# Side-chain substitutions in a minibinder against a RES domain-containing protein

The target is a RES domain-containing protein from Cytophagales, or possibly one domain of it: MRYFRLYEAIEGRNGLGYSLGPARWNQFGTPIIYACSATALNFLELLSIKGPVVTQSKWKLSVLEISGEIPELDPDFLPTDWKNRPYPRSTQEFGTTWAKGMVSPVLKIPSIRIPKNSYPSEHNLLINPLHKEFTDKVRLMEELDVTFEVNS

The starting binder has 63 residues: MSDLLDLSIDPDKITLEEFVEHYRKYLKDNGFGENAKKTNSEAELKGKKKEFSDELKKKKKQQ

Backbone model:
């Protein structure tokens, strides 16, 4: 199944690279790669997080192939505060525990950017780059140079 | 389980080699696999060191 990941084209970064930084589903020091089931969702995610300054950067879009079955987070277990900012301890601890426990190399999760009833048809993907099955499960198929087109 | 943001570390004085040793120990102590050791270029490790140093400075200011 194909997944999409936008990343800023900065020296030393690549399509399977990761940072140490925290996000909604991870604490600092526990890497998680975030990808989307659709390119449009990925653009929406970054524009929502960073705002219009995204037009001032060069971006790459990585096309990832995920082999085999992909587990899904049951939406009935979403913490009530999962959409909060600052990012809540509930989702950060869940993703950190999932990653450190080597539960799976990938996991489908809902996106706050789209209606909940679109899940799991449209979703975000958590990828644990430190999982022992990562290199067998996740393949980088291609990368595209892209820009954000706003005010069009 | 070790903590990556160890307050005894001076973020302004830690070398890249010392950071890499600390980071790899952290990964081992937290159950991350050997694949983590094989995937990082020097440029990636320098980027991670900067993120580490910045975050540790932030944590020290909260003391």
């Amino acid at each position: 199944m194909r997944y999409f990941r936008l990343y800023e084209a900065i020296e030393g970064r690549n399509g399977l690279g990761y940072s140490l930084g925290p996000a909604r589903w991870n604490q600092f020091g526990t890497p998680i790669i975030y990808a989307c089931s659709a390119t449009a969702l990925n653009f929406l995610e970054l524009l929502s997080i960073k705002g219009p300054v995204v037009t001032q950067s060069k971006w790459k879009l990585s096309v990832l192939e995920i082999s085999g079955e992909i587990p899904e987070l049951d939406p009935d277990f979403l913490p009530t505060d999962w959409k909060n900012r600052p990012y809540p301890r509930s989702t950060q601890e869940f993703g950190t525990t999932w990653a450190k426990g080597m539960v799976s190399p990938v996991l489908k999760i809902p996106s706050i950017r789209i209606p909940k009833n679109s899940y799991p048809s449209e979703h975000n993907l958590l990828i644990n780059p430190l999982h022992k099955e990562f290199t067998d499960k996740v393949r980088l198929m291609e990368e595209l140079d892209v820009t954000f087109e706003v005010n069009s | 389980m070790s903590d990556l943001l160890d307050l005894s570390i001076d973020p302004d004085k830690i070398t890249l080699e010392e950071f890499v040793e600390h980071y790899r120990k952290y990964l081992k102590d937290n159950g991350f696999g050997e694949n983590a050791k094989k995937t990082n270029s020097e440029a990636e490790l320098k980027g991670k060191k900067k993120e580490f140093s910045d975050e540790l400075k932030k944590k020290k200011k909260q003391q």

The site consists mostly of target loops. One stretch presents N14, Y18, S19 and L20, largely to helix 2 of the binder. A second carries target F28 and G29. A third region brings target A99, K100 and M102 together with L130 and K132, facing the end of binder helix 1 and the loop that follows.

All structures and effects on binding described here are computed predictions, not laboratory measurements. Each mutant carries one substitution and is compared with the template, the best design up to that point.

## K48W

Binder K48, in helix 2, lies against target Y18 and L20 and hydrogen-bonds to the Y18 backbone. Tryptophan here is predicted to be strongly deleterious. The mutant cannot be placed reliably on the target, perhaps because the double ring is too bulky for this space.

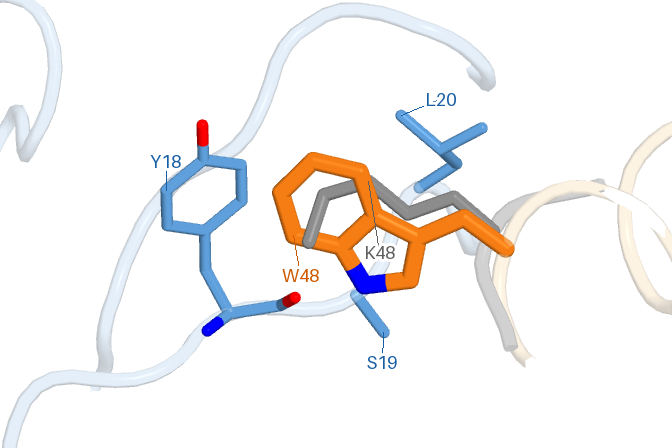
K48W laid onto the template's pose, with the old side chain in gray, the new one in orange, and target Y18, S19 and L20 in blue. Only one of the repeated predictions is pictured each time, with dashes for its possible hydrogen bonds; only those that persist from model to model count as bonds in the text.

## G31I

Isoleucine replaces G31, a binder loop residue that only grazes target M102. Predicted affinity falls sharply, and no dependable complex emerges. A side chain that branches next to the backbone may distort the loop.

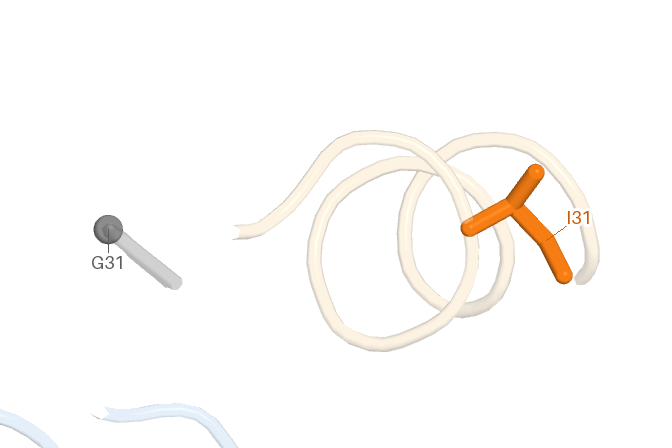
G31I laid onto the template's pose, with no target residue near enough to be drawn.

## E44K

This substitution reverses the charge of binder E44, a helix 2 residue hydrogen-bonded to target N14. The mutant is far inferior by the score, and its position on the target is uncertain. A lysine side chain cannot accept a hydrogen bond as glutamate does, which may explain the loss.

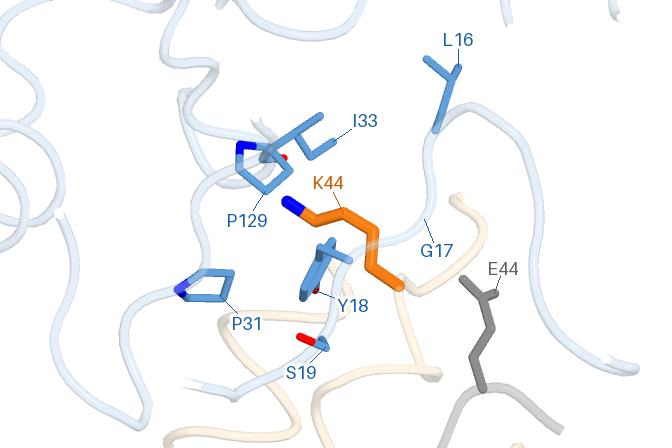
E44K overlaid on the template's pose, near target L16, G17, Y18 and S19.

## Y23H

Binder Y23, in helix 1, rests on target L20. Exchanging it for histidine is predicted to be about neutral, so tyrosine stays. The smaller ring scarcely reaches L20, but binder L27 gains contact with target L130, and binder E51 with target L20. These gains may offset the lost packing.

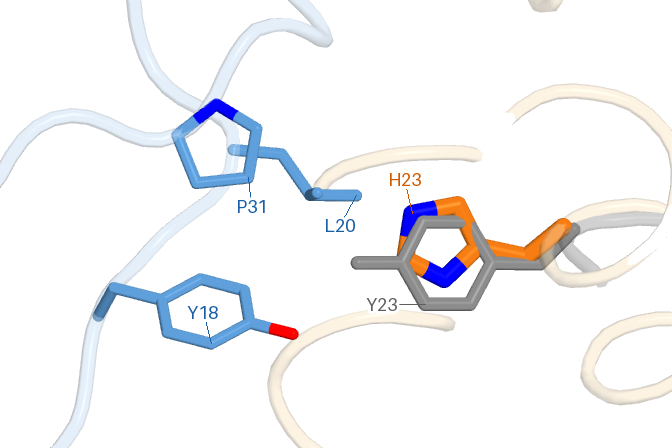
Y23H with target Y18, L20 and P31.

## F32L

In the binder loop, F32 sits among target A99, K100, M102 and L130. With leucine in its place, predicted affinity falls steeply and the binding mode is unresolved. Leucine is also hydrophobic, so the size or flat face of the ring probably matters.

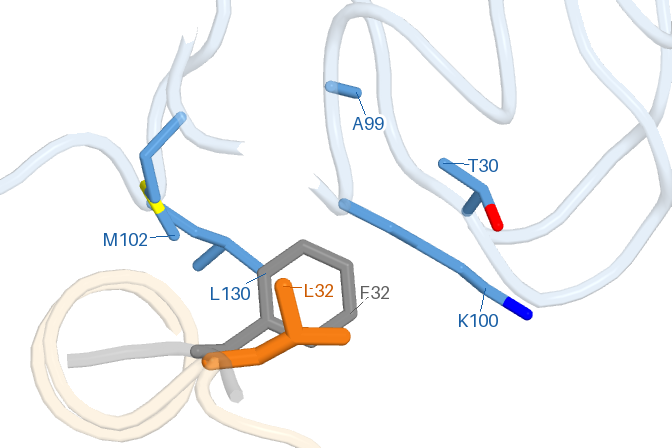
F32L overlaid on the template's pose, with target A99, K100, M102 and L130.

## L5M

Binder L5, near the N terminus, touches target F28, as does its neighbor L4. Methionine at position 5 is predicted to be highly deleterious and leaves no trustworthy docked arrangement. The contacts do not explain so large an effect from so conservative a substitution.

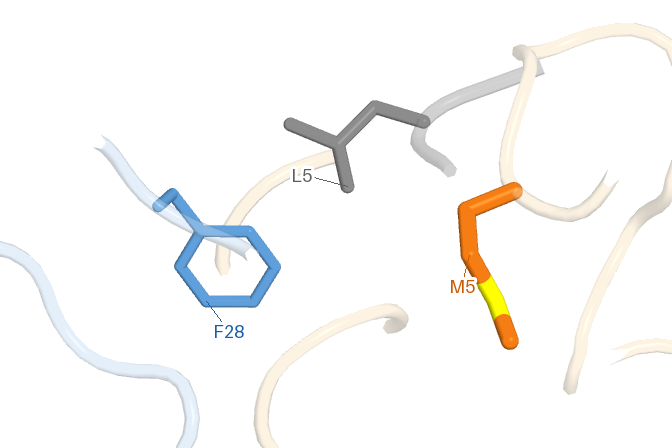
L5M laid onto the template's pose, beside target F28.

## E51Y

From helix 2, binder E51 contacts target S19 and hydrogen-bonds to the backbone of target L20. The tyrosine mutant is much inferior by the score and finds no convincing position. A carboxylate likely suits this exposed backbone better than a large ring does.

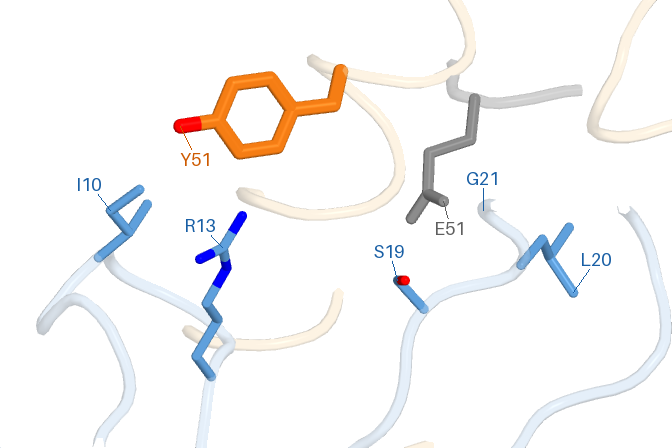
E51Y overlaid on the template's pose, with target R13, S19, L20 and G21.

## K48F

Phenylalanine replaces binder K48, which packs against target Y18 and L20 and bonds to the Y18 backbone. Predicted affinity rises, and this mutant becomes the template.

F48 retains both packing partners without the hydrogen bond. Elsewhere, binder Y26 gains a hydrogen bond to target T30, while binder E44 loses its bond to target N14. The lysine probably served mainly through its hydrocarbon stem. A single ring may cover the same nonpolar surface better while avoiding the bulk of tryptophan.

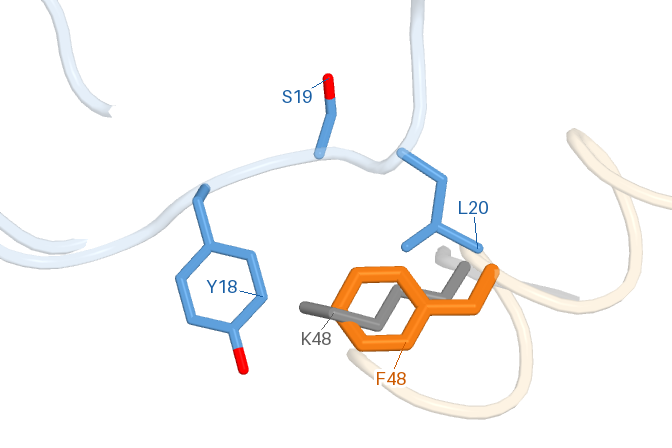
K48F with target Y18, S19 and L20.

## G31Y on the K48F template

Binder G31, still in marginal contact with target M102, becomes tyrosine. The substitution is predicted to be strongly deleterious, with no well-defined complex. In this template the loop may be unable to settle with a large side chain in place of glycine.

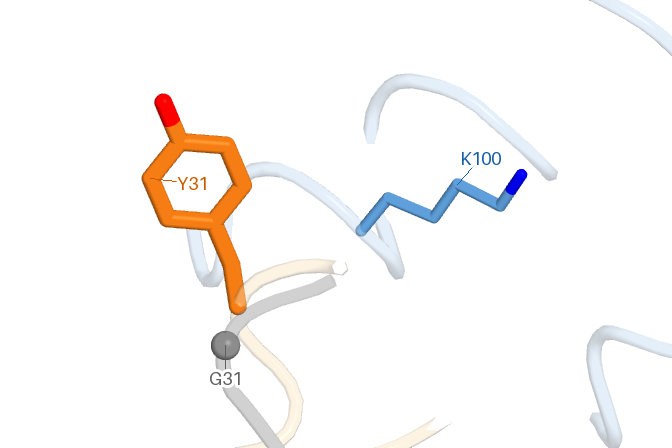
G31Y laid onto the template's pose, near target K100.

## E51H

Binder E51 now touches target F28 as well as S19, and keeps its bond to the target L20 backbone. On substitution by histidine, predicted affinity falls greatly and the binder's placement becomes doubtful. Two different rings have fared poorly here, which suggests that the site depends on glutamate's shape and hydrogen bonding.

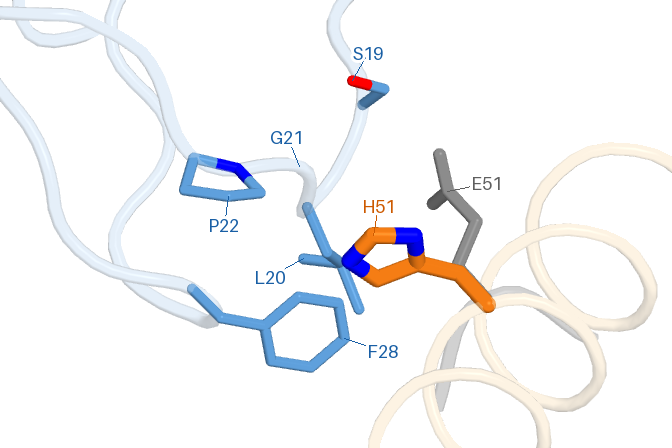
E51H overlaid on the template's pose, with target S19, L20, G21 and F28.

## K38V

Valine replaces K38, a binder loop residue that only brushes target Y18. By the score the mutant is far inferior, and it has no reliable bound orientation. So slight a contact does not account for this, although valine may restrict the loop's shape.

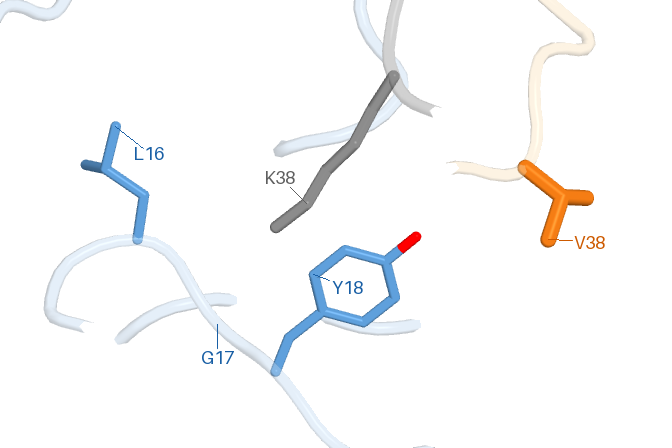
K38V laid onto the template's pose, with target L16, G17 and Y18.

## Y26L

Binder Y26, in helix 1, lies against target G29 and K100 and hydrogen-bonds to target T30 and the G29 backbone. Leucine is predicted to be severely deleterious, and its contacts cannot be assigned with confidence. It lacks both the reach and the hydroxyl of tyrosine, either of which could matter.

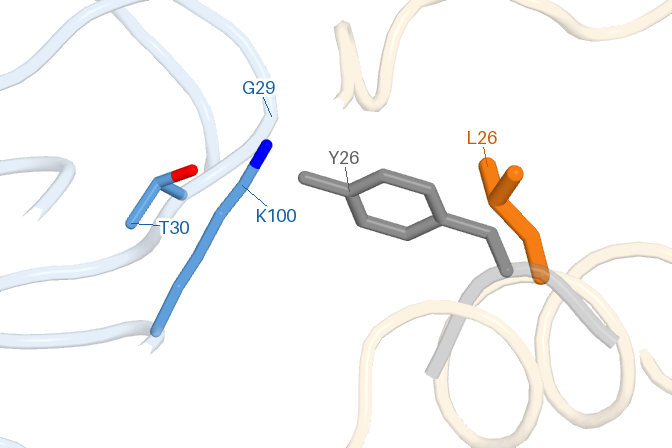
Y26L with target G29, T30 and K100.

## N35L

Binder loop residue N35, which leans on target K132 in this template, becomes leucine. The substitution is predicted to be beneficial and joins K48F in the template.

L35 contacts target L130 and H131, while the bond between binder Y26 and target T30 disappears. A nonpolar side chain plausibly suits the surface around L130 better than an amide does, by enough to outweigh that loss.

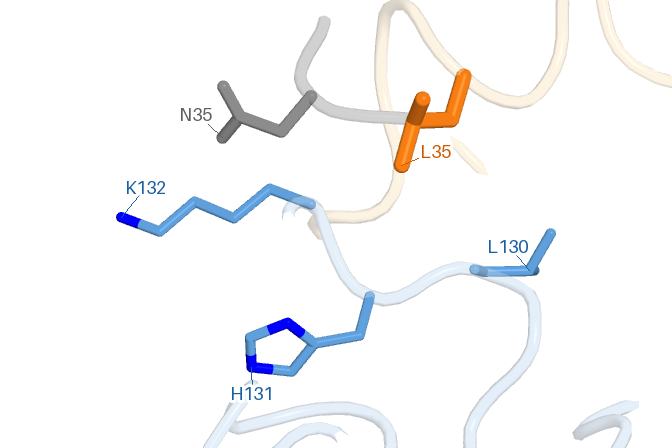
N35L with target L130, H131 and K132, the old binder laid onto the new pose.

## G31Y on the K48F+N35L template

Tyrosine again replaces binder G31, which remains at the edge of contact with target M102. Predicted affinity rises greatly, and the substitution is carried forward.

Y31 nestles against target A99, K100, M102 and L130, the patch that binder F32 occupied at the start. F32 gains contact with target G101 and a backbone-to-backbone hydrogen bond with target K100. Binder Y26 leaves target G29 and bonds to K100, while binder N30 gives up its own bond to that lysine.

The two G31Y mutants differ only by N35L, so the predicted benefit of tyrosine depends on that substitution. Leucine may favor a loop arrangement with room for both aromatic rings.

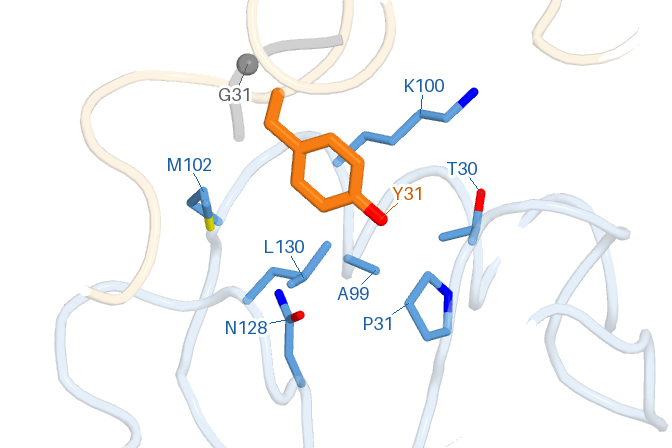
G31Y with target A99, K100, M102, N128 and L130.

## E44I

In the current template, binder E44 once more hydrogen-bonds to target N14. Isoleucine here makes the mutant far inferior by the score, with no credible binding geometry. Like lysine, it removes a hydrogen-bond acceptor and a negative charge. Because K48F was superior despite losing the N14 bond, that bond alone is unlikely to be the whole explanation.

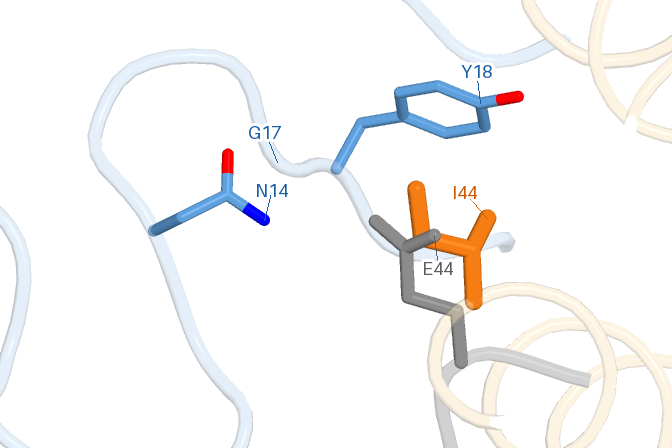
E44I overlaid on the template's pose, with target N14, G17 and Y18.

## F52I

Binder F52, in helix 2, makes only glancing contact with target F28. When it becomes isoleucine, predicted affinity falls sharply and the complex is poorly defined. The interface contacts offer no clear reason, but the ring may support the binder's own fold.

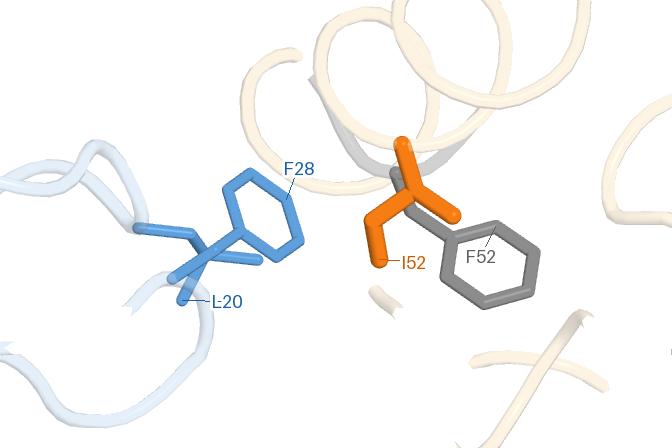
F52I laid onto the template's pose, with target L20 and F28.

## Y31, L35 and F48 together

The best design is G31Y+N35L+K48F, which is far superior to the start by the score and has a confidently predicted interface.

Its sequence is: MSDLLDLSIDPDKITLEEFVEHYRKYLKDNYFGELAKKTNSEAELKGFKKEFSDELKKKKKQQ

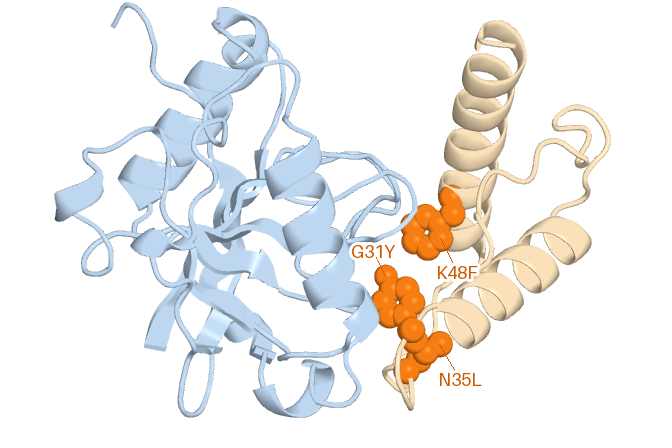
The final complex, with the target in pale blue, the binder in pale orange, and the side chains from G31Y+N35L+K48F as orange spheres.

## What this target wants from a binder

The predictions favor aromatic packing on two patches. Target Y18 and L20 take phenylalanine at binder position 48, with binder Y23 also covering L20, although histidine is tolerated at 23. The patch of target A99, K100, M102 and L130 takes tyrosine at binder position 31, beside F32, provided that position 35 is leucine rather than asparagine. L35 is not among the main contacts of the final complex, so its role there may be to shape the loop.

Around these patches, the predictions favor keeping the binder's polar partners: Y26 for target K100, E44 for target N14, and E51 for the backbone of target L20 and G21. Target F28 is covered by binder L4, L5, E51 and E55.

They disfavor tryptophan at binder position 48, tyrosine or histidine at 51, lysine or isoleucine at 44, leucine in place of the rings at 26 and 32, and methionine at 5. Sparse contact does not make a position free to vary: the β-branched residues tried at 31, 38 and 52 are all predicted to be strongly deleterious in the templates where they appear.